# Shaping a helical minibinder against a Psychroflexus receiver domain

A phenylalanine supplies the only aromatic ring at the site considered here, on a response regulator receiver domain-containing protein from Psychroflexus. It lies on a helix among aliphatic side chains, with charged residues and a proline-bearing loop nearby. The starting design is a helical minibinder of 90 residues. All complexes are modelled, and the binding outcomes drawn from them are predictions rather than measurements.

Target sequence: MNFKTLLVDDDQVILFLHQKMCQLSNFDSQAITLDSGEKLLDYLKQNDDDKADFVIFLDINMPGLNAWDVLDHLKNNKILAELYIILVTSSVDNADKTKAKDYNLILDFIEKPIKVEQLKDLQKHPGLQHLF

Starting binder sequence: SESEEEIKIIRKRLPQMKQILKEAMKVAKIIGDEDQNIKVFARILRRLRKLLKKIEKIRDEENREYFQEIVEELIEEAEEVLEELLKEAN

In silico complex, binder last:
Amino acid sequence: MNFKTLLVDDDQVILFLHQKMCQLSNFDSQAITLDSGEKLLDYLKQNDDDKADFVIFLDINMPGLNAWDVLDHLKNNKILAELYIILVTSSVDNADKTKAKDYNLILDFIEKPIKVEQLKDLQKHPGLQHLF
Amino acid sequence: SESEEEIKIIRKRLPQMKQILKEAMKVAKIIGDEDQNIKVFARILRRLRKLLKKIEKIRDEENREYFQEIVEELIEEAEEVLEELLKEAN
């Protein structure tokens, strides 16, 4: 396994479930949980490396820095690590899909809670399968 | 109005809580970490009880009764799982 999974959501129940779903799907048995956009940005800055790959499940609606704030920061403050971002939302809507087109880093949307089968399908995603 | 806005929020929140409970029940059956599962179900139950208190304040009787029936069923399901987890931990 050549990557680290970052689970980003302000909801502790969601973080627990997603961590267990990553374990059960064999996506990542040691996924890291971060409970804010600020903590995500701090983690990426502290662990930036040109050999690092981060798969990030990023909740859209967090208090403080939301997903779009995080993505804007990453667009304006390039880091060395490779980032693979999946947006996580309570409901996928067309406004979010349209806005996501402004960001090359976003691979997909998933409605929370994420299920084991969705994580198994993501292992075959053309943008992610080289990591497995 | 405030009442209509609250009803709209609850209509979105209930299916999300149902799905969260469903997935948590699947995890509890497969992963035997009873302490973590107990904590998760306790949090789910607290959220459901808070939601029930908000629903009880809805003046529209039809919506109130509809939402109450759904949440009370979810509370019963969560309580049953929590009781079983507590028995297994002891």
């Amino acid at each position: 396994m050549n990557f680290k999974t970052l689970l980003v959501d302000d909801d502790q129940v969601i973080l627990f479930l997603h961590q267990k779903m990553c374990q059960l799907s064999n996506f990542d048995s040691q996924a890291i949980t971060l409970d804010s956009g600020e903590k995500l940005l701090d983690y990426l800055k502290q662990n930036d490396d040109d050999k690092a790959d981060f798969v990030i499940f990023l909740d859209i609606n967090m208090p403080g820095l939301n997903a779009w704030d995080v993505l804007d920061h990453l667009k304006n403050n390039k880091i060395l690590a490779e980032l693979y971002i999946i947006l996580v939302t309570s409901s996928v809507d067309n406004a979010d899909k349209t806005k996501a087109k402004d960001y090359n880093l976003i691979l997909d949307f998933i409605e929370k809670p994420i299920k084991v089968e969705q994580l198994k399908d993501l292992q075959k995603h053309p943008g992610l399968q080289h990591l497995f | 109005s405030e009442s209509e806005e609250e009803i709209k929020i609850i209509r979105k929140r209930l299916p999300q809580m149902k799905q969260i409970l469903k997935e948590a029940m699947k995890v509890a059956k497969i992963i035997g970490d009873e302490d973590q599962n107990i904590k998760v179900f306790a949090r789910i139950l607290r959220r459901l009880r808070k939601l029930l208190k908000k629903i009880e304040k809805i003046r529209d009787e039809e919506n109130r009764e509809y939402f109450q029936e759904i949440v009370e069923e979810l509370i019963e399901e969560a309580e049953e799982v929590l009781e079983e987890l507590l028995k297994e931990a002891n």

Initially, binder helix 1 lies against target I14, F16, K20 and P113, and the following loop reaches target K20 and L24. Helix 2 covers target V13 and F16 and forms a salt bridge with target D11. Each variant is made from, and compared with, the best design so far, termed the baseline. Residues belong to the binder unless marked as the target's.

## 1. I20A/I30M/N37Y/R43M

This variant is predicted to bind far less avidly than the starting design. In the baseline, I20 rests on target I14 and P113, and R43 on target V13. Alanine may leave too little hydrophobic surface at position 20, but the variant cannot be placed reliably, and no mutation can be singled out.

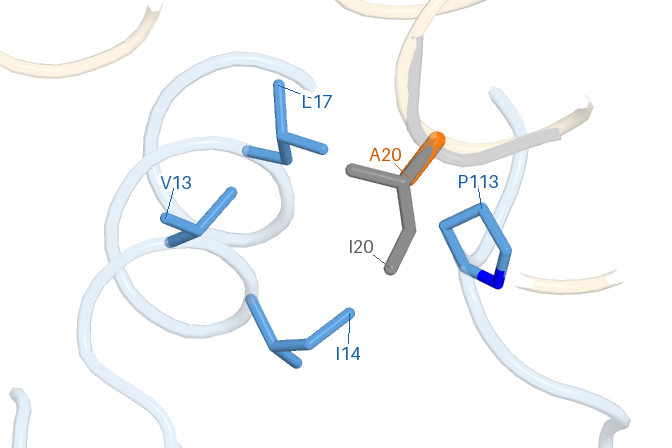
I20A overlaid on the baseline pose near target I14 and P113, with the old side chain gray, the new one orange and target residues blue. These views use one predicted model apiece and draw its polar contacts as dashes; the text goes by what most predictions agree on, which may be fewer bonds.

## 2. Q19G/I20V/E72N

The predicted result of Q19G/I20V/E72N is improved binding. In helix 1, V20 keeps target P113 but loses target I14, while G19 only grazes the proline. Position 72 has no lasting target contact. Elsewhere, I30 replaces I31 against target L24, and D33 gains a salt bridge to target K20, suggesting that the smaller side chains let the binder settle differently. This variant becomes the baseline.

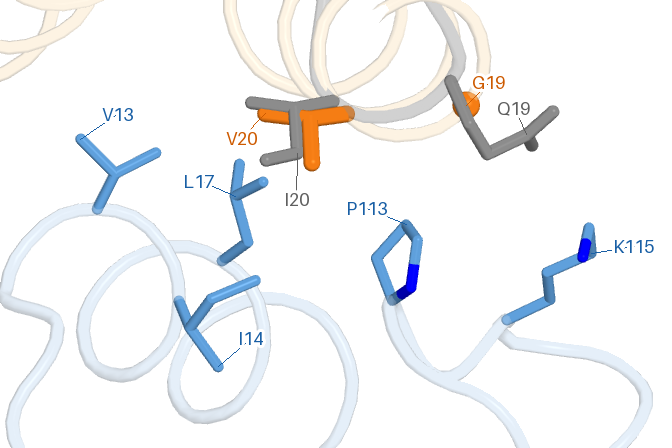
I20V and Q19G beside target I14, L17 and P113.

## 3. Q16R/V20S/I30V/D33F

Should these mutations be made, recognition of the target is expected to deteriorate sharply. No dependable pose emerges. Serine puts a polar group where V20 meets target P113, and phenylalanine cannot reproduce the salt bridge from D33 to target K20, so either may contribute.

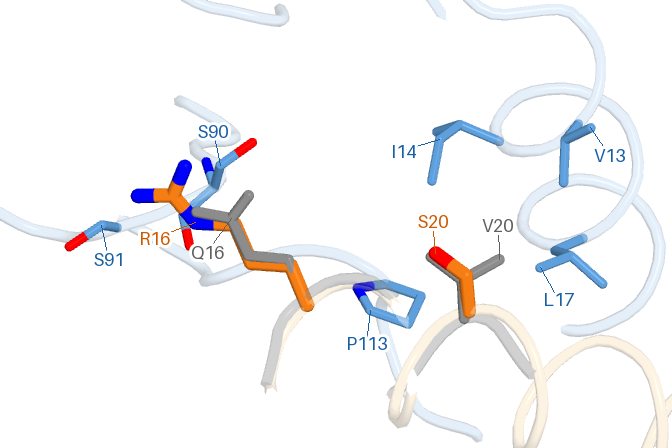
V20S and Q16R overlaid on the baseline pose near target S90, S91 and P113.

## 4. D33Y/V40I/R43Y

In summary, D33Y/V40I/R43Y is a large predicted setback. Y33 loses the link to target K20, and Y43 keeps target V13 but not target Q12. Although I40 reaches target V13 as well as target F16, N37 leaves that ring and V27 leaves target L17. The losses plausibly outweigh the added packing.

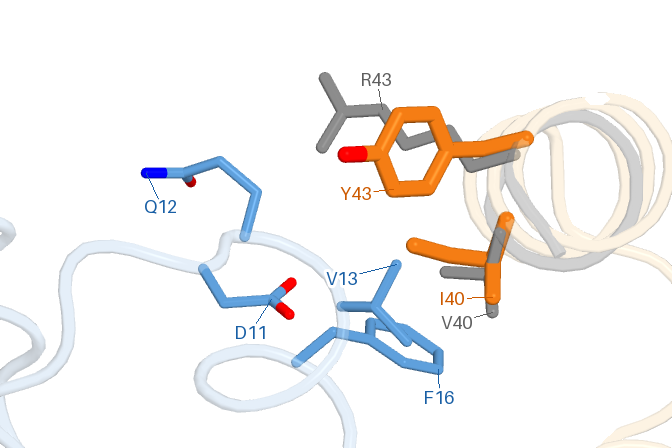
V40I and R43Y beside target Q12, V13 and F16.

## 5. V20A/E23R/I30L

This variant is expected to bind much less avidly than the baseline, and its placement is uncertain. Baseline E23 lies against target P113 and K115, so arginine could bring like charges together, while A20 offers the proline less surface.

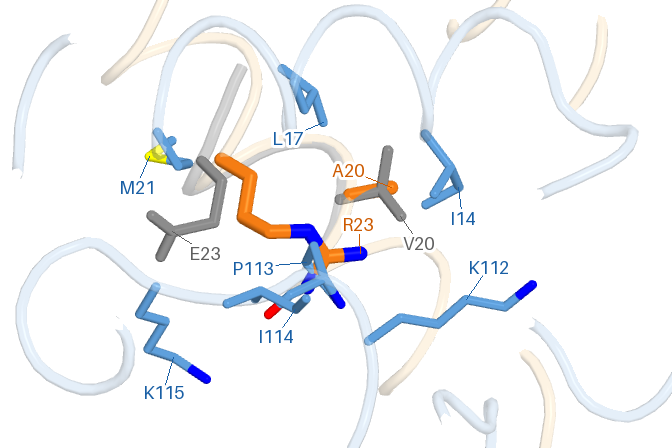
E23R and V20A superimposed on the baseline pose near target P113 and K115.

## 6. V20G/E23K/V40W/R43A

The computed verdict on these mutations is much poorer binding. The binder adopts another pose, in which none of the mutated positions holds a steady contact. The original residues engage target P113 from helix 1 and target V13 and F16 from helix 2, so both helices probably lose their fit together.

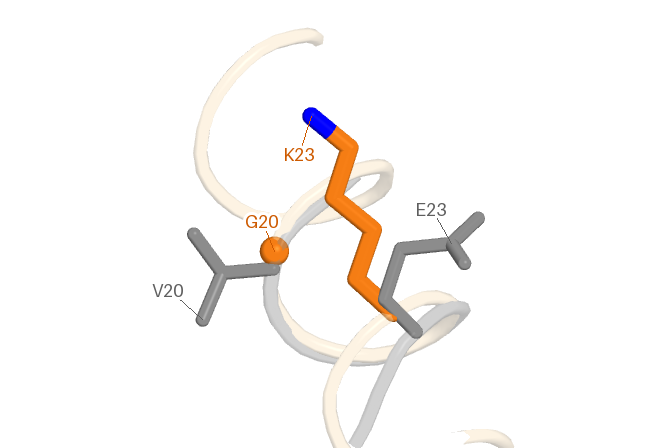
E23K and V20G, with the baseline binder laid onto the new pose and no target residue near enough to draw.

## 7. V20A/E23K/D33Y

With V20A/E23K/D33Y, recognition is predicted to deteriorate greatly. The model gives no trustworthy arrangement, but the baseline suggests an electrostatic cost: a lysine arrives beside target K115, and the acidic partner of target K20 disappears. Position 20 again shrinks, confounding that interpretation.

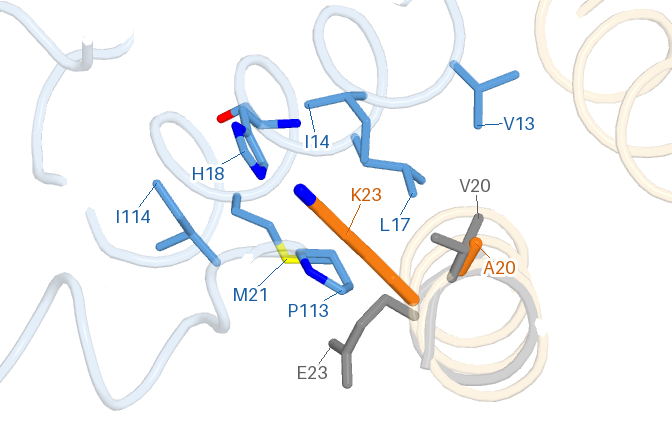
E23K and V20A overlaid on the baseline pose near target L17, M21 and P113.

## 8. G19E/E23R/R47I

Overall, this variant is a severe setback in the prediction, with no reliable pose. Isoleucine cannot replace the salt bridge between R47 and target D11. E19 and R23 also add charged bulk near target P113, which may hinder the approach of helix 1.

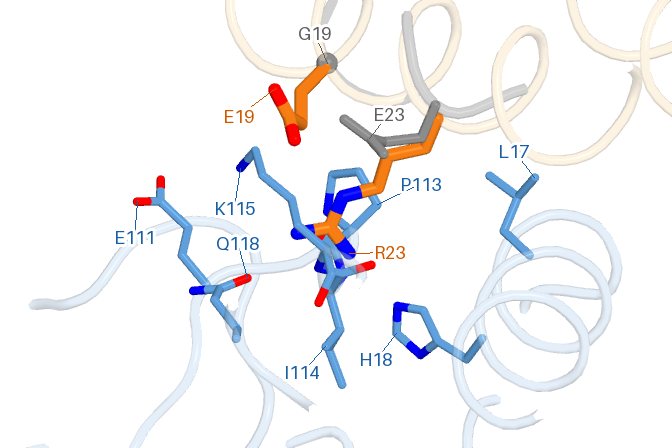
E23R and G19E superimposed on the baseline pose near target E111, P113 and K115.

## 9. Q16N/I30K/R43W

The Q16N/I30K/R43W variant is modelled as binding far less avidly than the baseline. Its contacts are unresolved. Lysine introduces a charge where I30 meets the hydrophobic target L24, and a rigid tryptophan may fit poorly where the flexible R43 lies along target Q12 and V13.

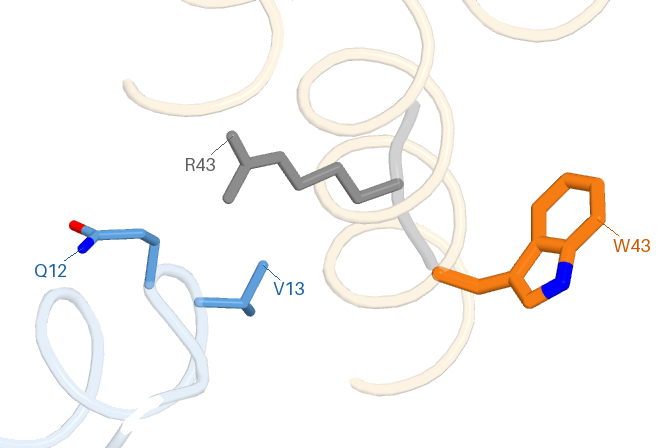
R43W beside target Q12 and V13.

## 10. E23Y/A24L/Q36M

The net prediction for E23Y/A24L/Q36M is much poorer binding. Y23 packs against target L17, M21, P113 and K115 and hydrogen-bonds to the backbone of target V116. M36 retains target F16, which L24 only brushes. However, V27 loses target F16, L17 and K20. The larger side chains may prop helix 1 away from the target helix, so that a well-connected residue comes at its neighbour's expense.

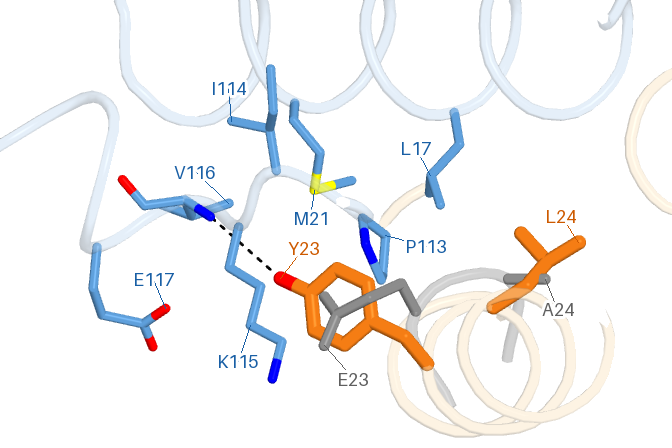
E23Y and A24L beside target L17, M21, P113 and V116.

## 11. K12F/E23K/R47H

If these mutations are introduced, recognition is expected to worsen markedly. The binder takes a different pose, with F12, K23 and H47 all lacking stable contacts. Charge reversal beside target K115 and loss of the salt bridge to target D11 are both plausible causes.

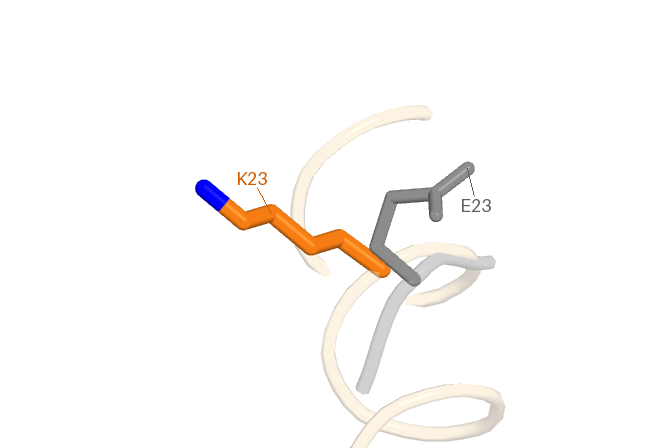
E23K, with the baseline binder laid onto the new pose and no target residue within drawing range.

## 12. V20R/A24I/V27W

Taken together, these mutations are a major predicted setback. All enlarge side chains on the binding face of helix 1, where V27 sits among target F16, L17 and K20. Crowding is a reasonable inference, although there is no credible pose to confirm it.

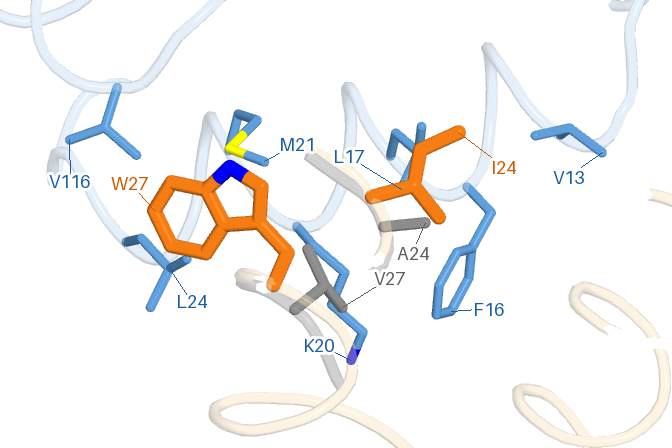
V27W and A24I overlaid on the baseline pose near target F16, L17 and K20.

## 13. I10T/E23S/I38V

This variant is predicted to bind much more weakly than the baseline and has no well-defined placement. Serine shortens the side chain that meets target P113 and K115. I10 and I38 make no persistent target contact, so their replacement might instead disturb the binder's own packing. The contacts do not settle the cause.

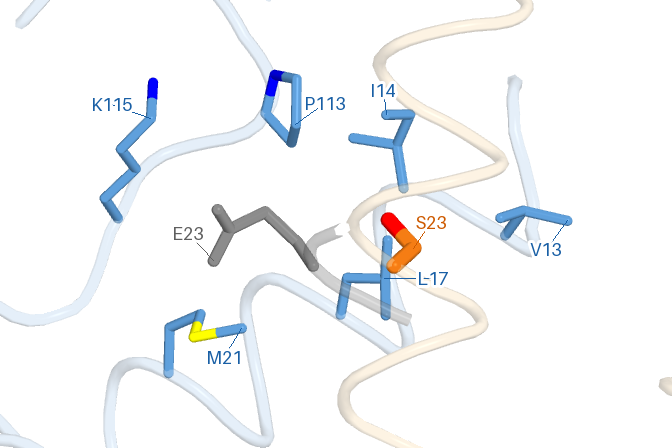
E23S superimposed on the baseline pose near target L17, P113 and K115.

## 14. D33N/R43M/R47E

The modelled outcome of D33N/R43M/R47E is far poorer binding. N33 loses the salt bridge to target K20, and E47 loses that to target D11, which probably repels it. M43 preserves contact with target Q12 and V13. As the binder shifts, its R13 pairs with target D11, and V27 slides from target F16, L17 and K20 to target M21 and L24.

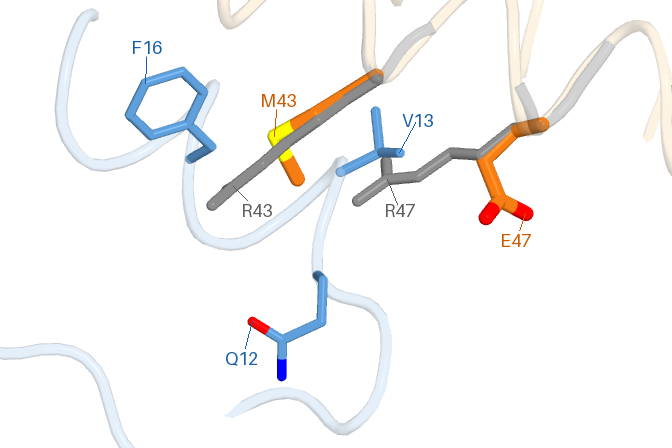
R43M and R47E near target Q12, V13 and F16, with the baseline binder laid onto the new pose.

## 15. V20L/D33S/V40R

Should V20L/D33S/V40R be made, predicted recognition deteriorates steeply, and the binder cannot be positioned with confidence. Arginine brings length and charge to the spot where V40 meets target F16, serine removes the charge paired with target K20, and leucine may fit less well beside target P113. Any of these could matter.

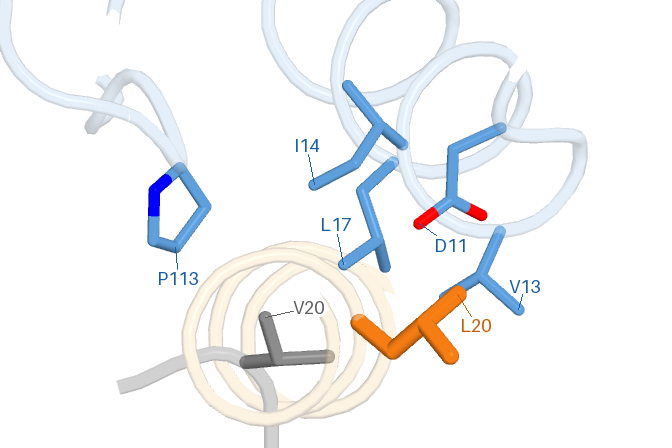
V20L overlaid on the baseline pose near target I14, L17 and P113.

## 16. K12P/I30A/R43I

In sum, K12P/I30A/R43I is a predicted improvement. I43 gives up target Q12 but keeps target V13, a natural partner for an aliphatic side chain. A30 still meets target L24, perhaps leaving room for I31, which returns to target K20 and L24. V27 gains target M21, while P12 makes no steady contact. The gain comes despite D33 losing its salt bridge and N37 its packing against target F16. All three mutations pass into the baseline.

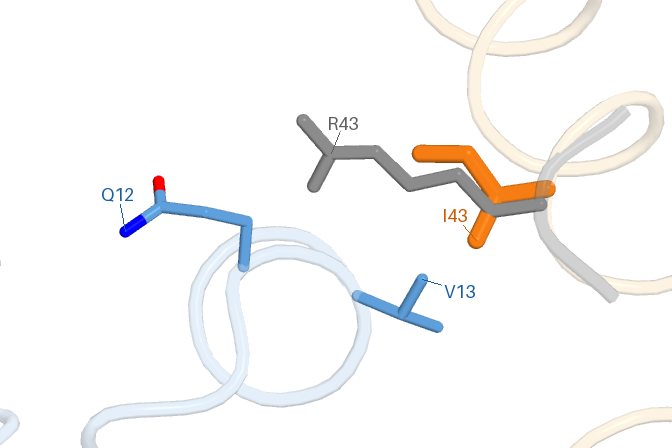
R43I beside target Q12 and V13.

## 17. P12I/P15H/Q16L/E23S

This variant is expected to bind more avidly than the baseline. Positions 12 and 15 now join the interface: I12 lies against target S90 and S91, and H15 hydrogen-bonds to target E111. L16 meets target K112, whereas Q16 only skims target S90. Replacing the prolines may also steady helix 1.

S23 exchanges target M21, P113 and K115 for target L17, which V20 now also reaches and V27 relinquishes. Because E23S also occurs in the unfavourable variant 13, the accompanying mutations appear decisive. The whole set is carried forward.

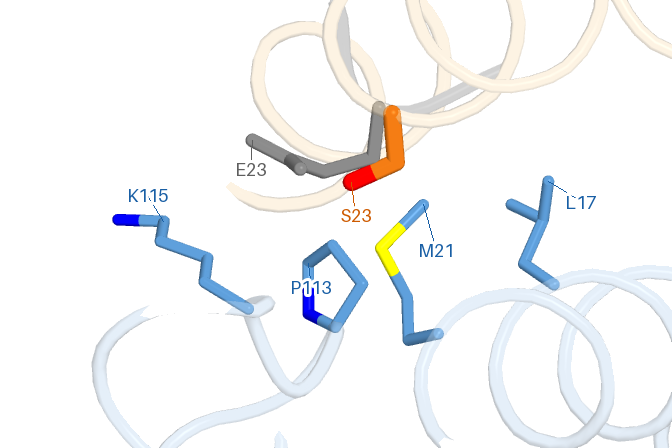
E23S beside target L17, M21, P113 and K115.

## 18. D33L/N37L/I43L/R47Q

The bottom line for these mutations is that predicted binding is essentially unaffected. L37 rests more fully on target F16, L43 retains target V13, and L33 stays out of steady contact. Q47 replaces the salt bridge to target D11 with a hydrogen bond. I44 regains target V13 while I31 loses target L24, so gains and losses may cancel. The baseline is retained.

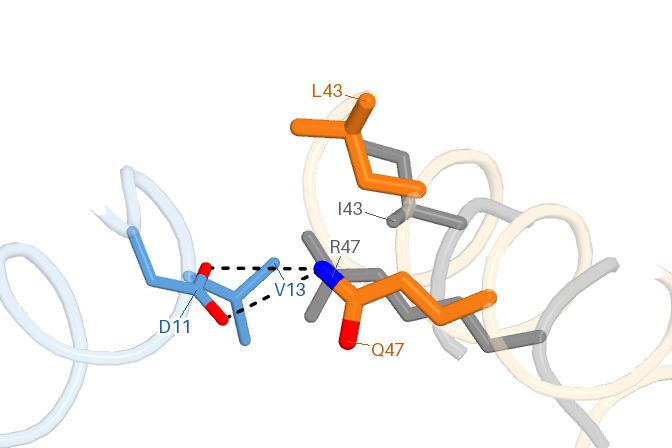
R47Q and I43L beside target D11 and V13.

## The final design and the target's preferences

The best design is variant 17, which has a confidently modelled interface and is predicted to bind far better than the starting design. Its accumulated mutations are K12I/P15H/Q16L/Q19G/I20V/E23S/I30A/R43I/E72N.

Final binder sequence: SESEEEIKIIRIRLHLMKGVLKSAMKVAKAIGDEDQNIKVFAIILRRLRKLLKKIEKIRDEENREYFQEIVNELIEEAEEVLEELLKEAN

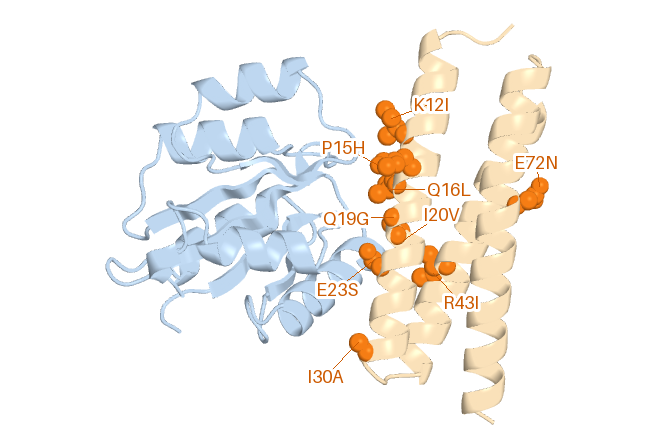
The final complex, with the target pale blue, the binder pale orange and side chains that differ from the start shown as orange spheres.

Since the mutations always come in groups, preferences at single positions remain inferences. The predictions favour compact, mostly aliphatic side chains along the target's hydrophobic helix: V20 and a small S23 on target L17, V27 and V40 on target F16, A30 and I31 on target L24, and isoleucine or leucine at position 43 on target V13. They also favour extending the contacts of helix 1, with hydrophobic residues at positions 12 and 16 against target S90, S91 and K112. Polar partners complete the interface, with H15 bonded to target E111, K26 paired with target E117, and a hydrogen-bond donor, arginine or glutamine, at position 47 for target D11. The salt bridge from position 33 appears dispensable.

The predictions disfavour combinations that put a positive charge at position 23, shrink position 20 below valine, or break the link from position 47 to target D11. They likewise argue against arginine at position 20 or 40 and large aromatic rings at positions 23, 27, 40 and 43, where close packing by modest side chains seems to suit this target better than added bulk.